The starting design was a 74-residue minibinder that laid two helices against a sulfurtransferase from Rhodobacterales.

Target sequence: MFNLKALFGTGLDAADAIEKHRNGTITVVDVRDLTEVRTSGLARGALHIPLSSLQKKADPKNPEFITDLHANACIALYCASGARSMAGKRILKKLGYQNVHNIGGLDHWRRAGGVVEAI

Starting binder sequence: MSPEEILTRFKREFARYLERKMVYFLRLANKYEEKGDPERSEVFENRFFAYDRDLSALKNAYRAVMEEIREAEQ

Structure prediction before any mutation:
């Protein structure tokens, strides 16, 4: 029996997110502040959307909506330690996003072999 | 221990405290939303964001002092 729920509803780890990101099947979002991203770099190809802006940029009715966050998109969130990406997941689910995953911190991405680029 | 090491250790420990509070109140917000009490859920969500603002203030202060230290070393 395939456990599709473990792949998309819970438990998506950073290694899975890296692979799906390379294949274009997941959108990776960094919800940290700009200062943090300038200090540490950004996961390659990730969208940078600070938590304070996430609701407006993820709401299709808002002029600032980012189309890469389409309601049916599979989205992986990371932050520094996991707390803000937990809140980000709650925000996106309330907006109607169905495939949202918290992959923890940038260090999880890096240790799983994910590329981090300076900005 | 250098001033930079002292400052970094303080920032790390205080950030951990603030993050624990953030997780605690987010879990309460989720709990009361599941119970059908959106007013109480919002109170706890607002507390989460208050701690998140405090964490941001801590990180900003840390960065400012670290920059002053680095400039003084030039």
């Amino acid at each position: 029996m395939f456990n599709l729920k473990a792949l998309f509803g819970t438990g998506l780890d950073a290694a899975d997110a890296i692979e799906k990101h390379r294949n274009g099947t997941i959108t990776v979002v960094d919800v940290r502040d700009l200062t943090e991203v300038r200090t540490s770099g950004l996961a390659r190809g990730a969208l940078h959307i600070p938590l304070s802006s996430l609701q407006k940029k993820a709401d299709p009715k808002n002029p600032e909506f980012i189309t890469d966050l389409h309601a049916n998109a599979c989205i992986a969130l990371y932050c520094a330690s996991g707390a803000r990406s937990m809140a980000g997941k709650r925000i996106l689910k309330k907006l109607g996003y169905q495939n949202v995953h918290n992959i923890g911190g940038l260090d999880h991405w890096r240790r799983a072999g994910g590329v981090v680029e300076a900005i | 221990m250098s001033p930079e090491e002292i400052l970094t250790r303080f920032k790390r420990e205080f950030a951990r405290y603030l993050e624990r509070k953030m997780v605690y109140f987010l879990r309460l917000a989720n709990k009361y939303e599941e119970k059908g009490d959106p007013e109480r859920s919002e109170v706890f969500e607002n507390r989460f964001f208050a701690y998140d603002r405090d964490l941001s203030a801590l990180k900003n202060a840390y960065r400012a002092v670290m920059e002053e230290i680095r400039e003084a070393e030039q």

Every structure and effect described here was computed rather than measured.

On the binder's first helix, Met22, Val23 and Leu26 covered a nonpolar patch formed by target Ala83, Met86 and Ala87. Binder Asn30, Glu33, Ser41 and Glu45 converged from both helices on target Arg90, with the glutamates also reaching target Lys94. Along the second helix, Phe48 and Phe49 rested on target Leu51, while Ser56, Lys59 and Arg63 met target Asp33, Glu36 and Thr35, respectively. Each trial edited the template, meaning the best design so far, which at first was this one.

The first trial was S56T, and the predicted verdict was an equivalent binder. Binder Ser56 had hydrogen-bonded to Asp33 in a target loop, whereas threonine found no lasting partner. That bond apparently contributed little, and the template kept its serine.

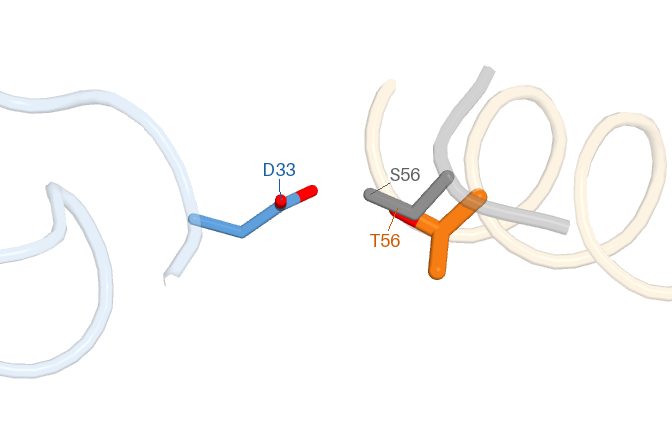
S56T beside target Asp33, with the old side chain in gray, the new one in orange and target residues in blue. Throughout, dashed lines are the polar contacts of just the one model drawn; a bond that most other predictions lack is treated as absent in the text.

After A29L, the predicted affinity for the target was far lower. Binder Ala29, on the first helix, had only grazed target Arg90, and the leucine variant could not be placed reliably. The larger side chain may have crowded the arginine and its polar partners.

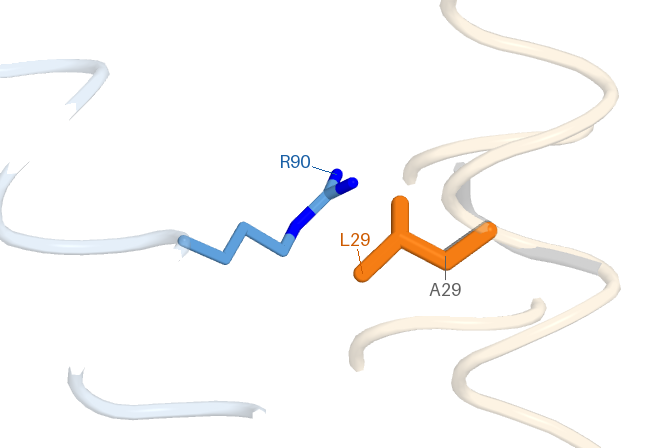
A29L overlaid on the template's pose, near target Arg90.

S41Y was predicted to reduce binding sharply. Binder Ser41 had offered target Arg90 a hydrogen bond from the second helix, and with tyrosine no convincing complex emerged. Tyrosine also has a hydroxyl, but carries it beyond a bulky ring, probably too far out to serve the same purpose.

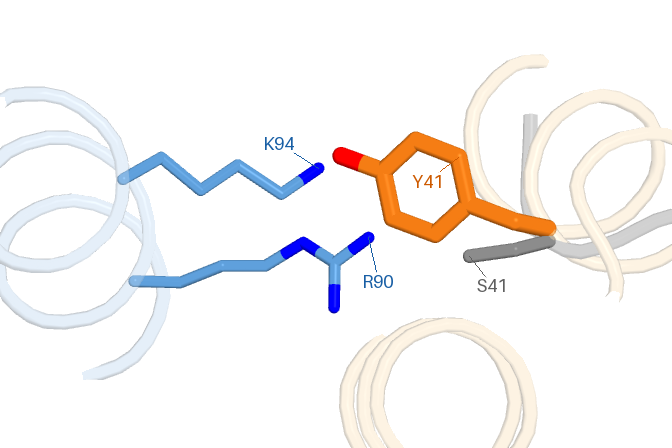
S41Y overlaid on the template's pose, with target Arg90 and Lys94.

For E33F, the computed verdict was a severely impaired binder. Binder Glu33 had formed salt bridges with target Arg90 and Lys94. Phenylalanine removed the negative charge facing that basic pair, a likely reason why the binder's placement became uncertain.

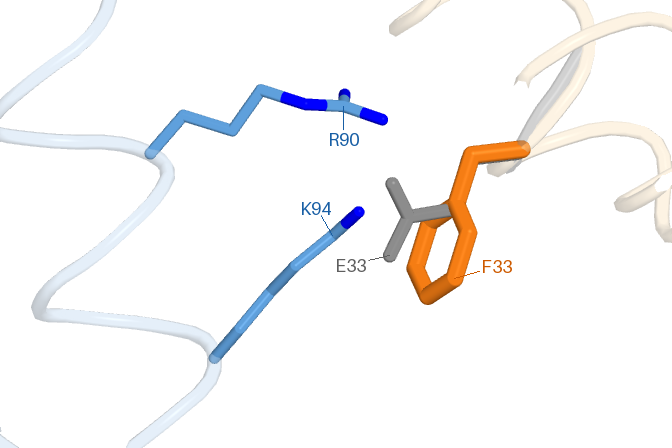
E33F overlaid on the template's pose, with target Arg90 and Lys94.

After E33Y, the modelled affinity was lower, again without a dependable pose. Adding a hydroxyl to the ring evidently could not replace the carboxylate's attraction to target Arg90 and Lys94, so the template kept Glu33.

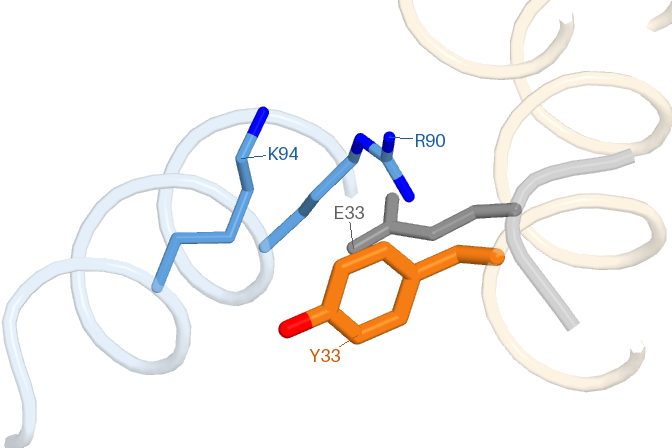
E33Y facing target Arg90 and Lys94.

In this binder, K35L made little difference to predicted binding. Neither lysine nor leucine at this first-helix position engaged the target consistently. Elsewhere, the hydrogen bond from binder Glu19 to target Ser81 disappeared at no apparent cost. The edit was not kept.

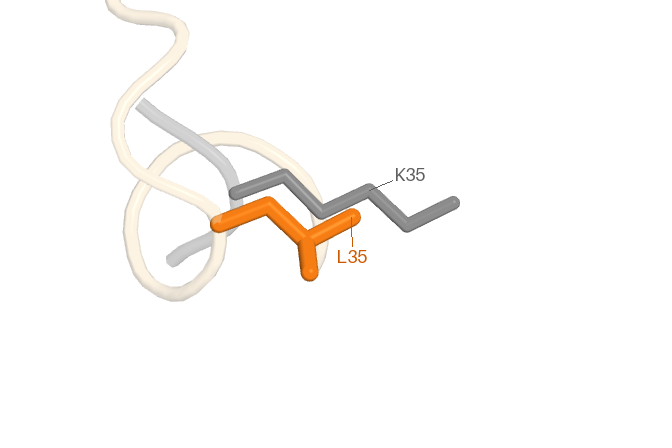
K35L, with no target residue near enough to be drawn.

The predicted verdict on A29T was an impaired binder. Alanine's light touch on target Arg90 gave way to an ill-defined complex. Threonine branches close to the backbone and suits a helix less well, although the simplest explanation shared with leucine was added bulk beside the arginine.

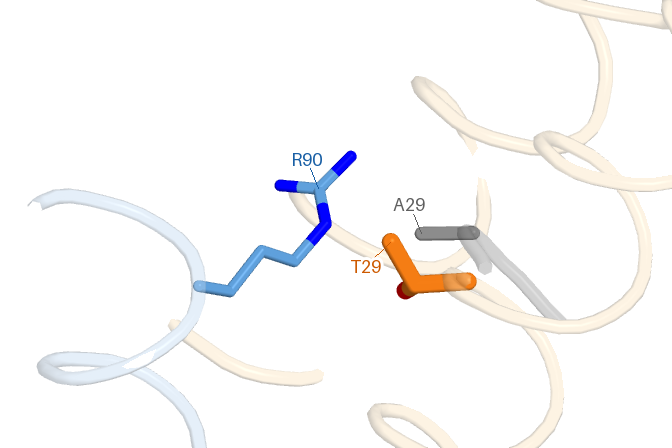
A29T next to target Arg90.

After E45Y, the expected affinity was lower. Binder Glu45 had paired with target Arg90 and Lys94 from the second helix, and the tyrosine variant had no trustworthy binding mode. As at binder position 33, an aromatic ring seemed a poor exchange for an acid.

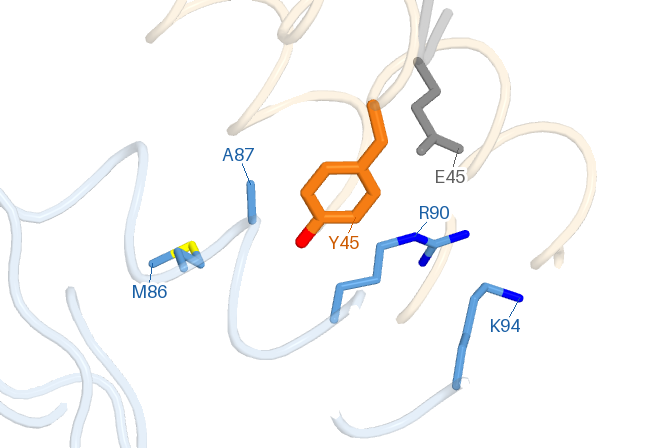
E45Y with target Met86, Ala87, Arg90 and Lys94.

V23A greatly reduced predicted binding. Binder Val23 had nestled against target Ala83 and Met86, and trimming it to alanine left the docking unresolved. The missing methyl groups were presumably needed to fill that nonpolar contact and exclude water.

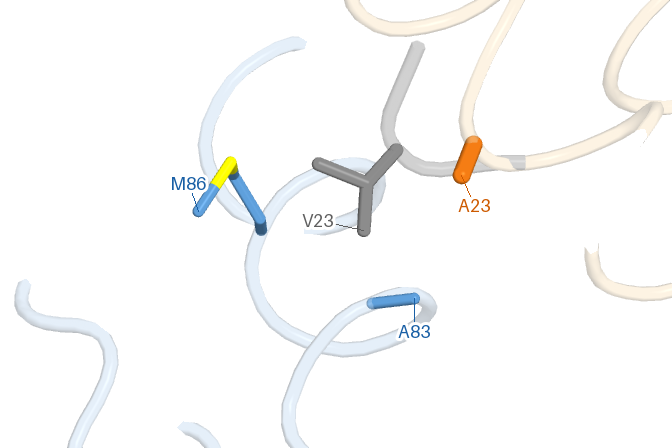
V23A opposite target Ala83 and Met86.

For S41W, the computed verdict was a much poorer binder. Tryptophan removed the hydroxyl that had bonded to target Arg90, and the binder found no clear seat. Together with the tyrosine result, this suggested too little room for a large ring. The starting design remained the template.

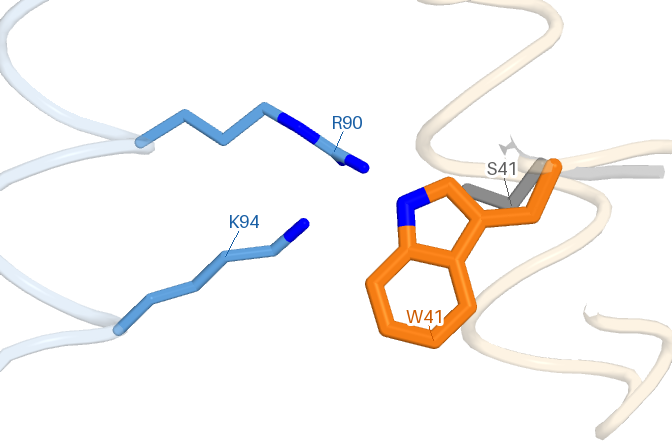
S41W overlaid on the template's pose, with target Arg90 and Lys94.

After E45D/K59N, the predicted affinity was higher, and this variant became the template. The shorter binder Asp45 kept the salt bridge to target Arg90 but lost the one to Lys94. Binder Lys59 had paired with target Glu36 while lying near the like charge of target Arg84, whereas neutral Asn59 hydrogen-bonded to that glutamate and lay against it.

Elsewhere, binder Met22 gained contact with target Arg84, binder Asn60 bonded to target Thr35, and binder Arg63 reached target Arg38. Relief of charge repulsion may have helped, but neither edit was tried alone, so the credit belonged to the pair.

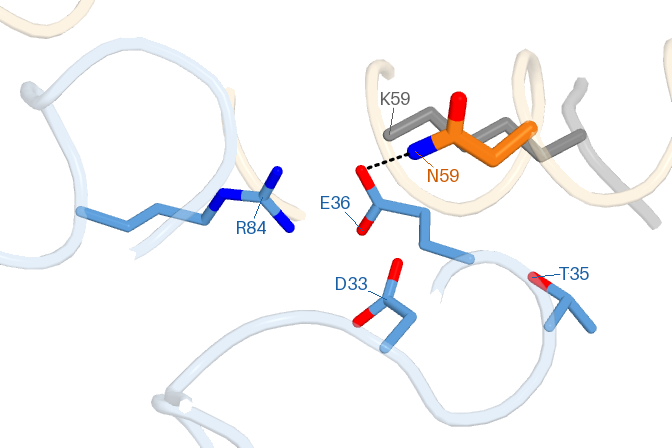
K59N among target Asp33, Thr35, Glu36 and Arg84.

In this new template, R63E left predicted binding about the same and was not kept. Binder Arg63 had leaned on target Thr35 and Arg38, while glutamate hydrogen-bonded to target Thr39 instead. Binder Asp45 also picked up a salt bridge to target Lys94, so gains and losses may have cancelled.

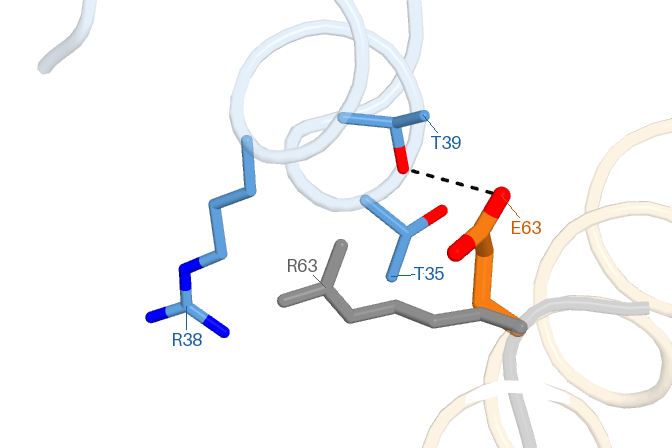
R63E with target Thr35, Arg38 and Thr39.

The predicted verdict on A29Y was a weaker binder. Tyrosine lay against target Arg90 more fully than alanine had, and binder Phe48 and Asn59 gained contacts. However, binder Asn30 lost its hydrogen bond to that arginine, binder Val23 and Leu26 came away from target Ala83 and Ala87, and binder Glu19 approached the like charge of target Glu36. Extra bulk here again seemed to disturb the first helix's fit.

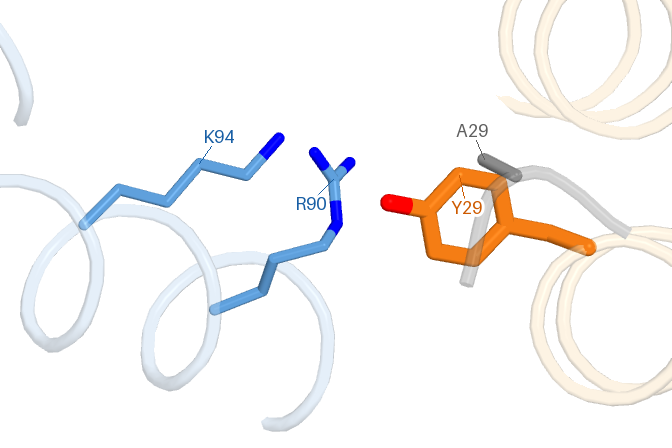
A29Y beside target Arg90 and Lys94.

After R63H, the modelled affinity was higher, and the edit was carried forward. Binder His63 stayed against target Thr35 but no longer touched target Arg38. A shorter, mostly neutral side chain may have avoided repulsion between arginines while preserving the threonine contact, which glutamate had given up.

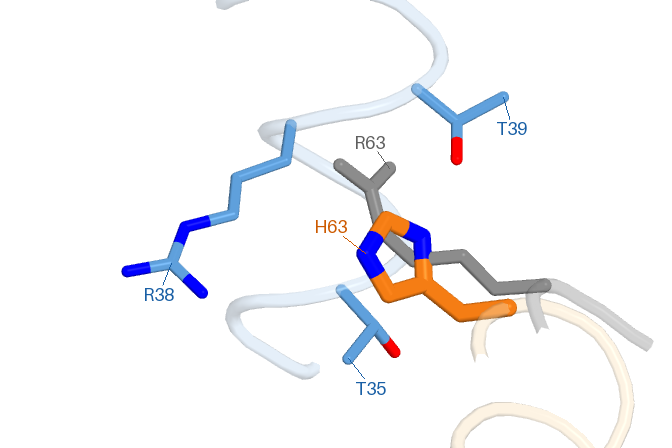
R63H with target Thr35, Arg38 and Thr39.

F48W boosted predicted binding greatly and entered the template. Binder Phe48 had touched target Leu51 and Ala87, whereas the larger indole spanned target Ala87 and Ile91. Binder Asp52 took over from Phe49 against target Leu51, and binder Ala29 settled onto target Arg90. Tryptophan probably filled this hydrophobic surface better, allowing a closer fit nearby.

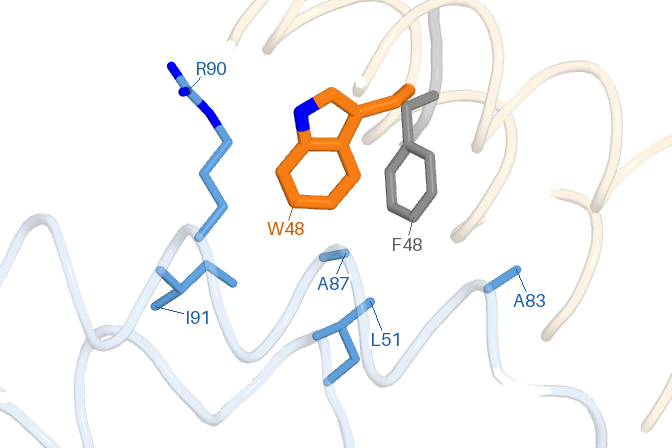
F48W among target Leu51, Ala83, Ala87, Arg90 and Ile91.

For N30E/W48F, the computed verdict was an impaired binder, and the template stood. Restoring phenylalanine gave up target Ile91 and undid the neighbouring changes that had come with tryptophan. Binder Glu30 touched target Arg90 but lacked asparagine's hydrogen bond and formed no salt bridge. The reversion could have explained the loss by itself, leaving the effect of N30E uncertain.

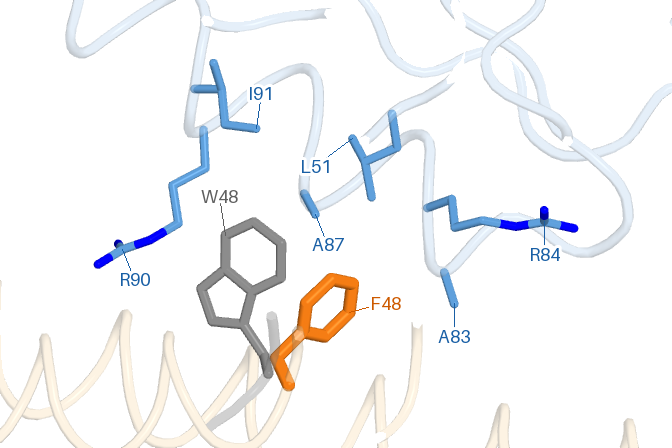
W48F among target Leu51, Ala83, Arg84, Ala87, Arg90 and Ile91.

After D52W/L55F, the predicted affinity was far lower. Binder Trp52 kept the contact with target Leu51 and added target Ser52, while binder Phe55 rested on target Arg84 as leucine had. Farther along the helix, binder Ser56 lost its bond to target Asp33, and binder Asn59 parted from target Glu36. The added bulk may have propped that end away, though neither edit could be blamed individually.

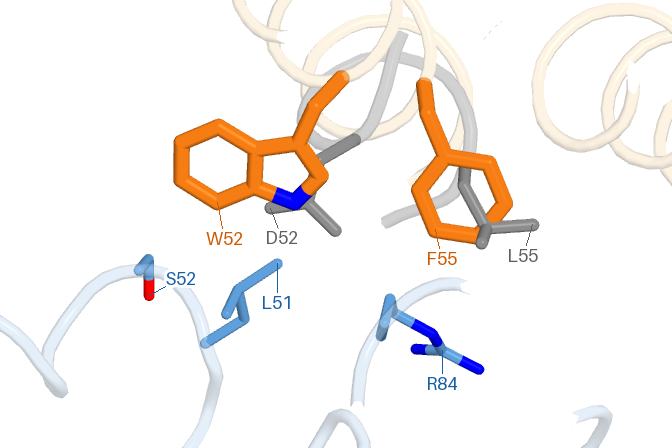
D52W/L55F with target Leu51, Ser52 and Arg84.

The best design overall carried E45D/F48W/K59N/R63H and was predicted to bind far better than the start. In its confidently modelled interface, binder Asp45 paired with both target Arg90 and Lys94, and binder Asn59 hydrogen-bonded to both target Asp33 and Glu36.

Final binder sequence: MSPEEILTRFKREFARYLERKMVYFLRLANKYEEKGDPERSEVFDNRWFAYDRDLSALNNAYHAVMEEIREAEQ

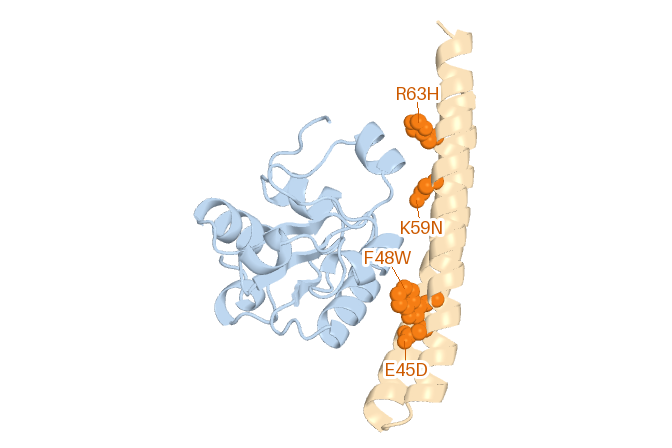
The whole final complex, with the target in pale blue, the binder in pale orange and side chains that differ from the start as orange spheres.

Against this target, the predictions favored hydrophobic cover for the helix bearing Ala83, Met86, Ala87 and Ile91, supplied by binder Val23, Leu26 and especially the large ring of Trp48. Around target Arg90 and Lys94, they favored acids at binder positions 33 and 45, a small hydrogen-bonding residue at 41 and alanine at 29, with Asn30 bonding alongside. Near target Thr35 and Glu36, they favored compact, largely neutral polar side chains, namely binder His63 and Asn59, the latter introduced only together with Asp45. They argued against shrinking binder Val23, enlarging Ala29, placing aromatics at binder positions 33, 41 or 45, and adding large rings at 52 and 55 together.